The target is an excisionase family DNA binding protein from Bradyrhizobium, possibly a single domain of it.

Target sequence: MRDVMEGRPRSLRLATVKEARAYAKLGNTKLYEKINDGSITAYKREGKTLVCLDSIDAMNERELVPWKTRR

The site spans helix, strand and loop surfaces, and the binder is an antibody Fv.

Starting design: VH: QVQLQQSGPELVRPGASVKISCKASGYTLTPFLMNWVKQRPGQGLEWIGWINLNSGNTKYNEKFKGKATLTVDKSSSTAFMQLSSLTSEDSAVYFCATLEADYIDYWGQGTTVTVSS VL: DIVMTQAAFSNPVTLGTSASISCRSSKSLTRLSGYIFLYWYLQRPGQSPQLLIYRGSDRYSGVPDRFSGSGSGTDFALRISRVEAEDVGVYYCGQYLDKPYTFGTGTKLELK

This is the structural model for those sequences.
């Protein structure tokens, strides 16, 4: 692929806030709380906030505690 | 793609403070989080904390509370780290670095701080 | 805090042969889904760290396929096949599961 051949990083899976809310199943307030506490990674582009979808997956993996692990 | 430019080397006396900067530049895609990492000669990497460039919120490694203070100038997308009450243990290279997804993948060039009597 | 443990030096290797660098964590970095919060960095002399491997085994963009990550739980390895001179440097493992984020002290790759 062109990016790999040029040694550039992979394209980020970036979403709008609306798309990220749907993906994470979070309301607007909770999504921004997760962005602000570092659980979800976001970027600013031309005044707009873009959310990395892979960071939502990582947040879910950190927050899911196996039931048996606690007992 | 973000490019991180850090301020130049610092030679400082014990007991003083120093403030180093890290500016995100390049494309229009500006990250929200800026991490800071300490590396002493022959030592590993120590995470100091991060600052959210948009909100100013911070998270610190407890080891560095009281030593490091992270601030931001939102208008220039420039992060700052102030180190206080300097001792020889603070002589190190300090990196700023950004997160992509769930990991750090872009690093500044490093700022050498040398504390000498 | 999660402690990341590495030996300070690898066994010296000859150009073109394989090297293996180990990393151990004090807590499992592998989630039940198989998701792994273990990352590998290379710092060449005079340079900043650069990401090689994320999530245990995924190569970062532009990283040659002679670098591979393996392991799970608390035991991980970075394998470098066909070692080249540019691979000389210090290799760090790091974890981003819990804050504070922590790294090993680094393993220096040496050539014979």
């Amino acid at each position: 692929m062109r990016d790999v051949m040029e040694g550039r990083p992979r394209s980020l899976r970036l979403a709008t806030v609306k798309e990220a809310r749907a993906y994470a199943k979070l309301g607007n307030t909770k999504l921004y709380e997760k962005i602000n506490d570092g659980s979800i990674t976001a970027y600013k582009r031309e005044g707009k906030t873009l959310v990395c979808l892979d960071s939502i997956d990582a947040m879910n993996e950190r927050e899911l505690v196996p039931w048996k692990t606690r007992r | 793609q973000v490019q991180l430019q850090q301020s130049g080397p610092e030679l400082v006396r014990p007991g003083a403070s120093v403030k180093i900067s890290c500016k995100a530049s390049g494309y229009t895609l500006t990250p929200f989080l800026m991490n800071w990492v300490k590396q002493r000669p022959g030592q590993g990497l120590e995470w100091i904390g991060w600052i959210n460039l948009n909100s100013g919120n911070t998270k610190y490694n407890e080891k560095f509370k009281g030593k490091a203070t992270l601030t931001v100038d939102k208008s220039s997308s420039t992060a700052f780290m102030q180190l206080s009450s300097l001792t020889s243990e603070d002589s190190a290279v300090y990196f700023c670095a950004t997160l992509e997804a769930d990991y750090i993948d872009y690093w500044g060039q490093g700022t050498t701080v040398t504390v000498s009597s | 805090d999660i402690v990341m443990t590495q030996a300070a030096f690898s066994n010296p290797v000859t150009l073109g042969t394989s090297a293996s660098i180990s990393c151990r964590s004090s807590k499992s970095l592998t989630r039940l889904s198989g998701y792994i919060f273990l990352y590998w960095y290379l710092q060449r002399p005079g340079q900043s760290p650069q990401l090689l491997i994320y999530r245990g085994s995924d190569r970062y963009s532009g990283v040659p396929d002679r670098f591979s990550g393996s392991g799970s739980g608390t035991d991980f390895a970075l394998r470098i096949s066909r070692v080249e001179a540019e691979d000389v440097g210090v290799y760090y493992c790091g974890q981003y599961l819990d804050k504070p984020y922590t790294f090993g002290t680094g393993t220096k790759l040496e050539l014979k």

Numbering runs sequentially along each chain. Antibody residues are marked VH or VL, and unmarked residues belong to the target. All structures and binding outcomes here come from computational prediction, with no assay behind them.

## Design 1: VL L32S, VL F37Y

In CDR-L1, VL L32 touches P66, while VL F37 rests on A58, E61 and R62. Against the starting design, these mutations are predicted to give a poorer binder. The pose shifts, VL S32 still reaches P66, and VL Y37 hydrogen bonds to the A58 and R62 backbone but leaves E61. The new bonds may not repay the altered packing.

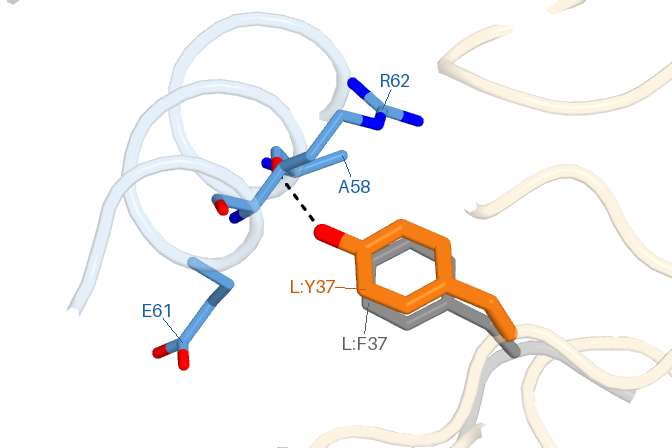
VL F37Y beside A58, E61 and R62, with the old side chain gray, the new one orange and target residues blue. Dashes in these pictures mark polar contacts in a single prediction; the discussion ignores those that don't recur across predictions.

## Design 2: VH F32Q, VL F37D

VH F32 in CDR-H1 lies against I35, A42, Y43 and K44, with a backbone hydrogen bond to A42. Replacing it and VL F37 gives a far weaker predicted binder, and no reliable pose emerges. Trading both aromatic rings for polar groups probably removes too much nonpolar packing.

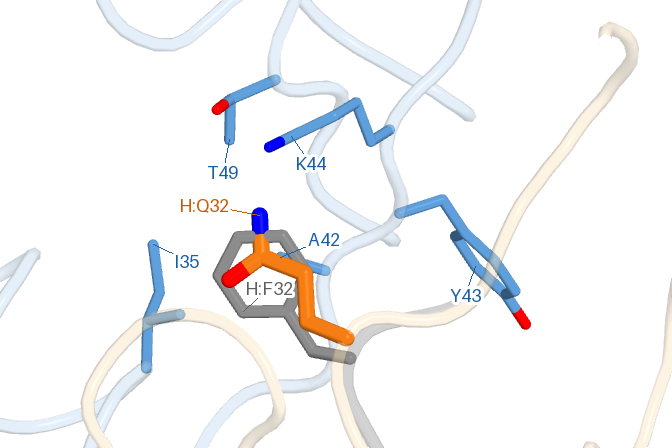
VH F32Q with I35, A42, Y43, K44 and T49.

## Design 3: VH N52I, VH I104H

VH N52 in CDR-H2 grazes I35, and VH I104 in CDR-H3 has no stable contact. Modelled binding is essentially unaltered, so the starting design remains the current lead. In a shifted pose, VH I52 meets N36 and VH H104 meets L12 and Y43. Lost CDR-H3 contacts with T41 and A58 may cancel these gains.

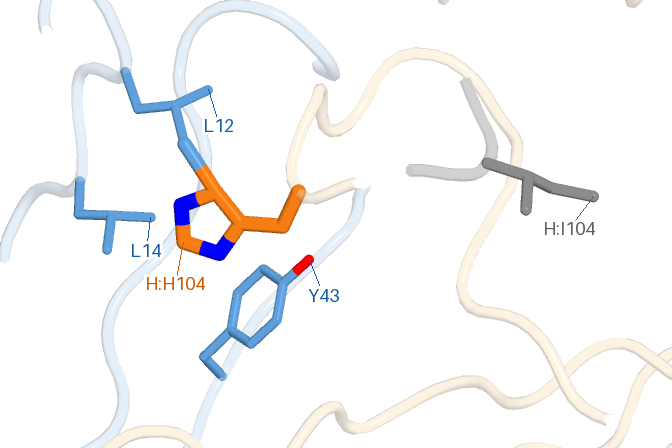
VH I104H near L12, L14 and Y43, with the old binder overlaid on the new pose.

## Design 4: VL F37N, VL Y60A

Here VL F37 changes together with VL Y60, which sits on P9. The predicted association is strongly disfavored relative to the current lead. VL N37 makes no lasting contact, VL A60 only brushes P9, and the shifted pose brings VL R31 near the like-charged R62. Lost aromatic packing is again a plausible cause.

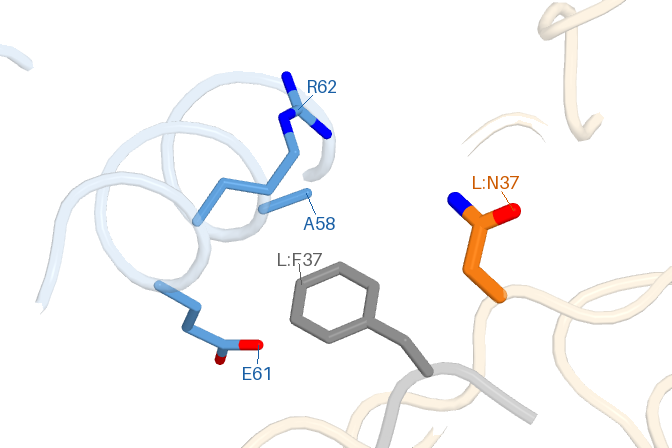
VL F37N with A58, E61 and R62.

## Design 5: VH F32L, VH L33S, VH N57S, VL Y35E

Besides VH F32, these mutations replace VH L33 and VH N57, which skim G38 and N36 respectively, and VL Y35, which covers A58 and E61. Together they seem to diminish predicted affinity. The pose moves, and both serines make only marginal contact. VH L32 keeps the backbone bond but loses I35, while VL E35 loses A58 and sets a negative charge against E61. Either could contribute.

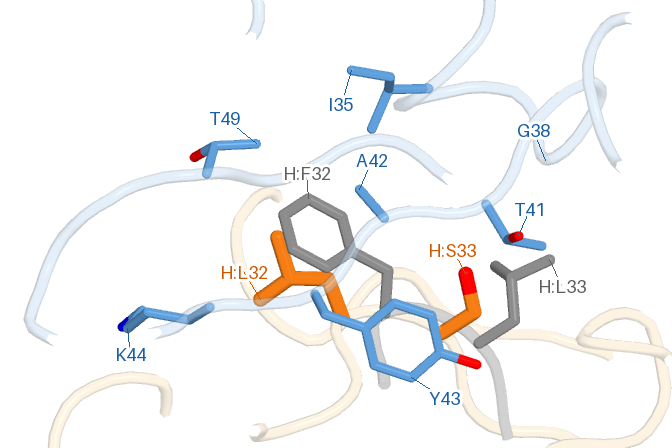
VH F32L and VH L33S with I35, G38, T41, A42, Y43, K44 and T49.

## Design 6: VH T30I, VH N57H

VH T30 forms a backbone hydrogen bond with K44, and VH N57 scarcely reaches N36. Predicted binding improves, and this variant becomes the current lead. VH I30 preserves the bond, which needs no particular side chain, and VH H57 now packs against N36. That fuller contact may help, though the mutations are not tested separately.

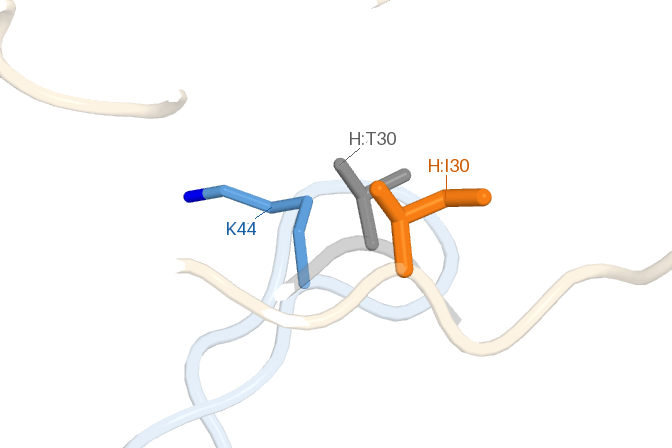
VH T30I beside K44.

## Design 7: VH E100D, VL P100Q

In the current lead, VH E100 forms a salt bridge with R10 and a hydrogen bond with Y43, while VL P100 has no steady contact. The pair is predicted to make a better binder and is carried forward. The shorter VH D100 gives up R10 and bonds to both T41 and Y43, possibly reseating CDR-H3 more favorably as the pose shifts. VL Q100 gains no contact, so its role is unclear.

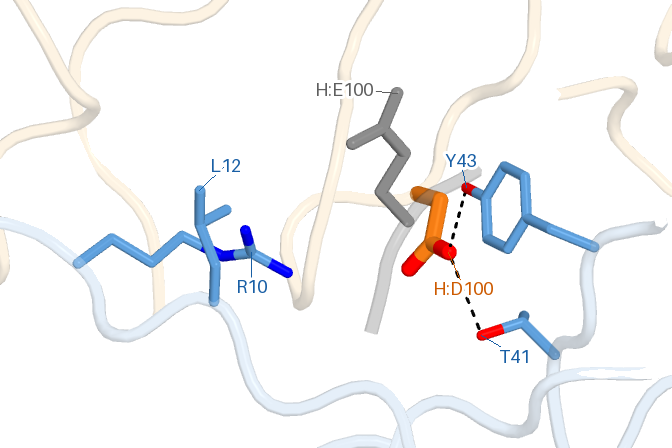
VH E100D with R10, L12, T41 and Y43.

## Design 8: VH L99R, VH D105N

Neither of these CDR-H3 residues consistently touches the target. The variant is computed to bind about as well as the current lead and is not kept. VH R99 hydrogen bonds to G38, T41 and Y43, while VH N105 stays uninvolved. VH D100 loses T41 in the shifted pose, suggesting an exchange of bonds with little net gain.

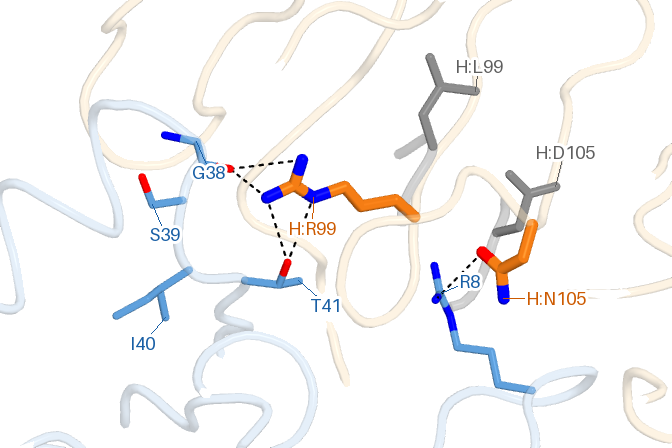
VH L99R and VH D105N with R8, G38, S39, I40 and T41.

## Design 9: VH L29I, VH L33Q, VH D102N, VL R59S

VH L29 touches L14 and Y43, VH L33 touches G38, and VH D102 touches D54 and S55. VL R59 has no regular partner. Predicted binding is about the same, and the current lead stays. VH I29 trades L14 for R45, VH Q33 eases off G38, and VH N102 settles against C52 and D54. New bonds to N36 may balance others lost at K44 and T41.

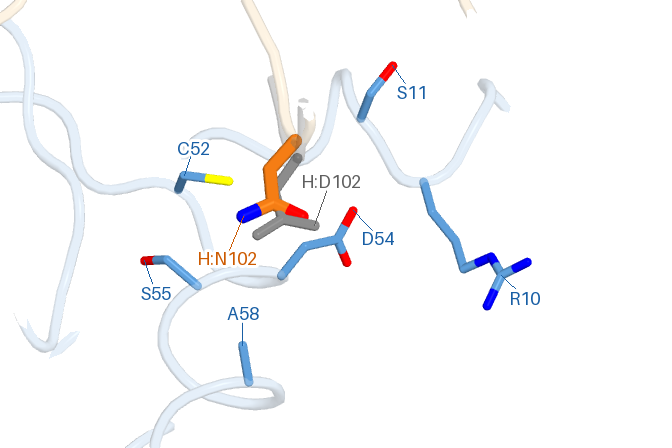
VH D102N with R10, S11, C52, D54, S55 and A58.

## Design 10: VH W50G, VL F37W

VH W50 covers D37 and G38, and VL F37 still lies on A58, E61 and R62. The modelled association is disfavored relative to the current lead. The pose shifts, VH G50 makes no steady contact, and VL W37 loses E61. Removing one large ring while enlarging another may spoil the fit.

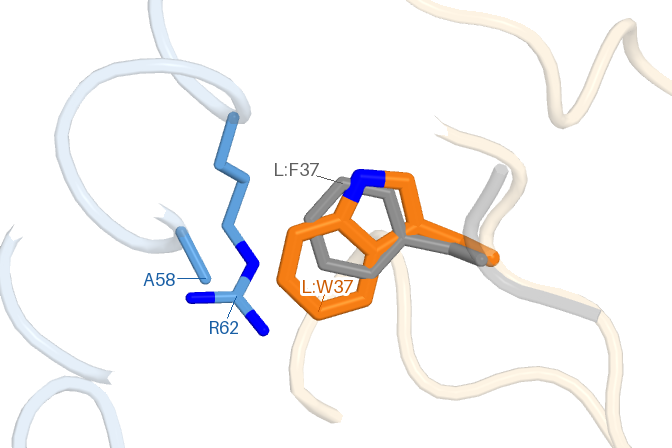
VL F37W with A58 and R62, the old binder superposed on the new pose.

## Design 11: VH N52K, VL Y35F

VH N52 lightly touches I35 and N36, and VL Y35 packs against A58 and E61. These mutations seem to cut predicted affinity sharply. VH K52 presses on I35 and N36, VL F35 keeps the same partners, and VH N54 loses its bond to K44. A confined lysine charge or the missing hydroxyl could be costly, but the contacts do not explain so large a drop.

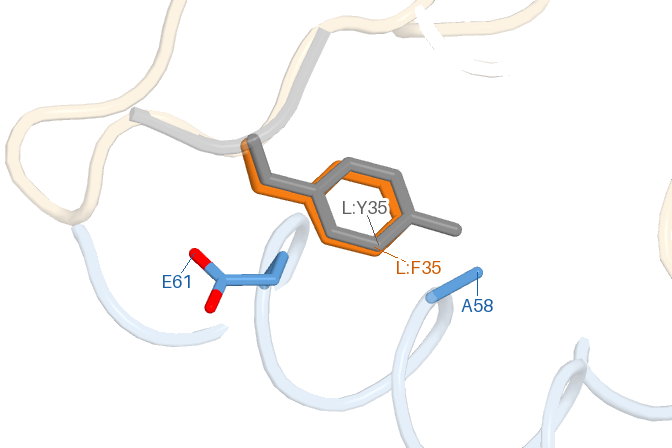
VL Y35F beside A58 and E61.

## Design 12: VH H57N, VH D102T

VH H57 rests on N36, and VH D102 on D54 and S55. Predicted binding is impaired. The restored VH N57 hardly reaches N36, and VH T102 only grazes C52. Thinner packing at either position could be responsible.

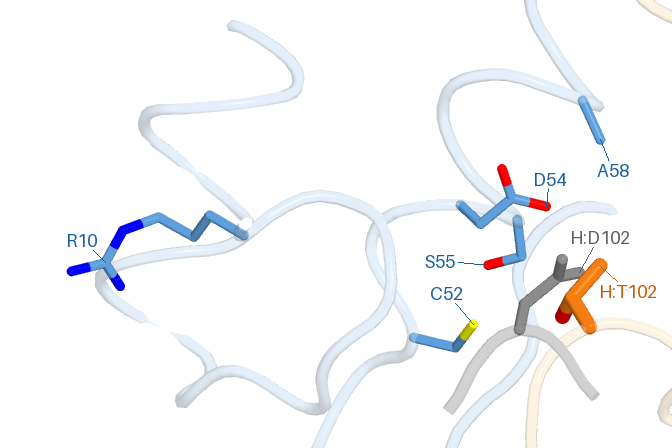
VH D102T with R10, C52, D54, S55 and A58.

## Design 13: VH L33Q, VH W50R, VH L99R, VH D105N

VH L33 touches G38 and VH W50 touches D37 and G38, whereas VH L99 and VH D105 lack stable contacts. This combination is predicted to give a better binder and becomes the current lead. In a shifted pose, VH R50 bonds to the D37 backbone and VH R99 to T41 and the G38 backbone. VH Q33 and VH N105 make little or no contact, while VH N52 and VH S55 bond to N36. This polar network may explain the gain, though no single mutation is isolated.

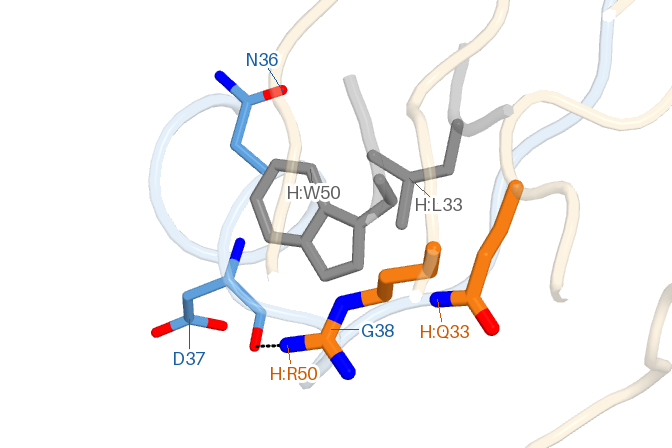
VH W50R and VH L33Q with N36, D37 and G38.

## Design 14: VH A101F, VL Y35R

VH A101 touches D54 and bonds to T41 through its backbone, and VL Y35 lies on A58 and E61. The variant is a weaker predicted binder than the current lead. VH F101 reaches C52 and adds a backbone bond to Y43, and VL R35 forms salt bridges with D54 and E61. However, VL R31 loses its bonds to the E61 and L64 backbone, so the new side chains may disturb their neighbors.

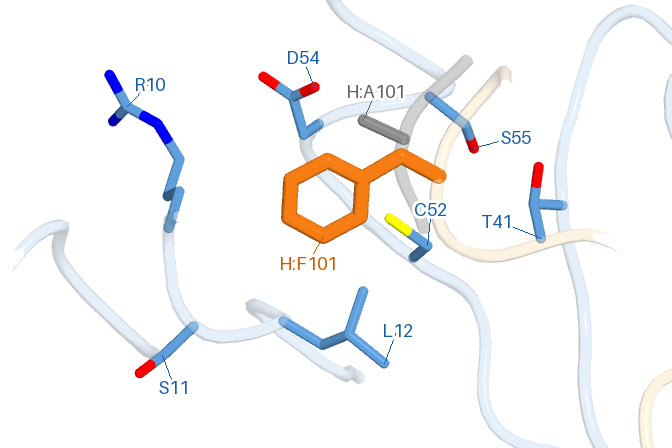
VH A101F with R10, S11, L12, T41, C52, D54 and S55.

## Design 15: VH R50W, VH D100E

These reversions replace VH R50, bonded to the D37 backbone, and VH D100, which touches L12 and bonds to Y43. Modelled binding is roughly unaltered, and the current lead stays. VH W50 again covers D37 and G38, and VH E100 regains the R10 salt bridge, while VH R99 and VH A101 release T41. The two arrangements appear to be comparable alternatives.

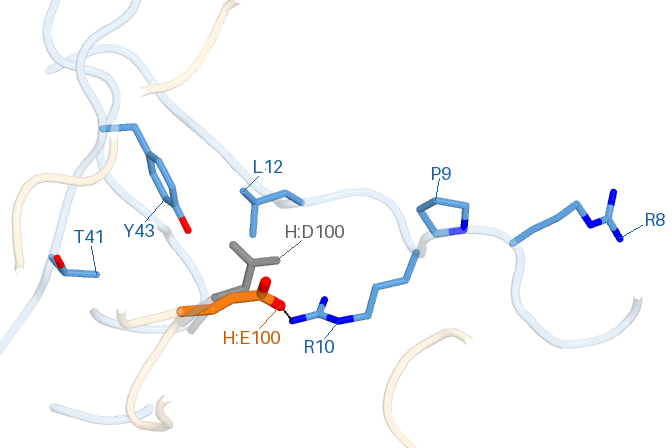
VH D100E with R8, P9, R10, L12, T41 and Y43.

## The resulting antibody

Design 13 is the best overall, with a confidently modelled interface and far better predicted binding than the start. It carries VH T30I, L33Q, W50R, N57H, L99R, E100D and D105N, plus VL P100Q.

Final design: VH: QVQLQQSGPELVRPGASVKISCKASGYTLIPFQMNWVKQRPGQGLEWIGRINLNSGHTKYNEKFKGKATLTVDKSSSTAFMQLSSLTSEDSAVYFCATRDADYINYWGQGTTVTVSS VL: DIVMTQAAFSNPVTLGTSASISCRSSKSLTRLSGYIFLYWYLQRPGQSPQLLIYRGSDRYSGVPDRFSGSGSGTDFALRISRVEAEDVGVYYCGQYLDKQYTFGTGTKLELK

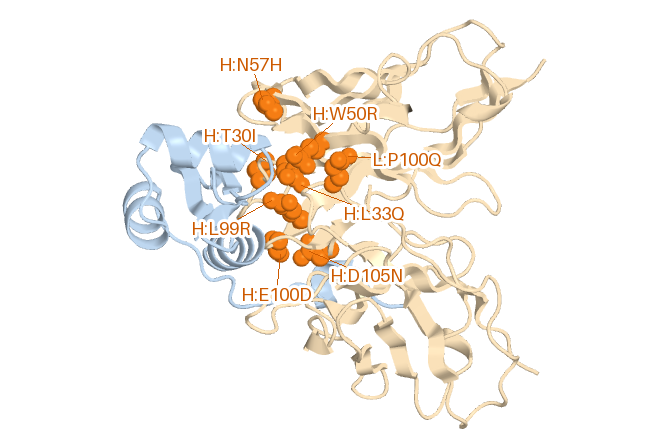
The final complex, with the target pale blue, the binder pale orange and side chains that differ from the start as orange spheres.

## What the target wants

The predictions favor backbone pairing of VH I30 and VH F32 with K44 and A42, with a phenylalanine ring lying along that strand. They also favor VL Y35 and VL F37 on the helix bearing A58, E61 and R62, beside the backbone bonds from VL R31. Every design replacing VH F32, VL Y35 or VL F37 fares worse, although always alongside other mutations.

Around N36 to T41, the favored partners are polar: VH N52, VH S55 and VH H57 at N36, and VH R99 at G38 and T41. VH position 50 accepts arginine or tryptophan, and VH position 100 either acidic residue, at least in the combinations tried.

The predictions argue against small polar replacements for the aromatic residues, and more tentatively against glycine at VH 50 or lysine at VH 52. An added hydrogen bond or salt bridge is no guarantee of better predicted binding when existing contacts are lost along the way.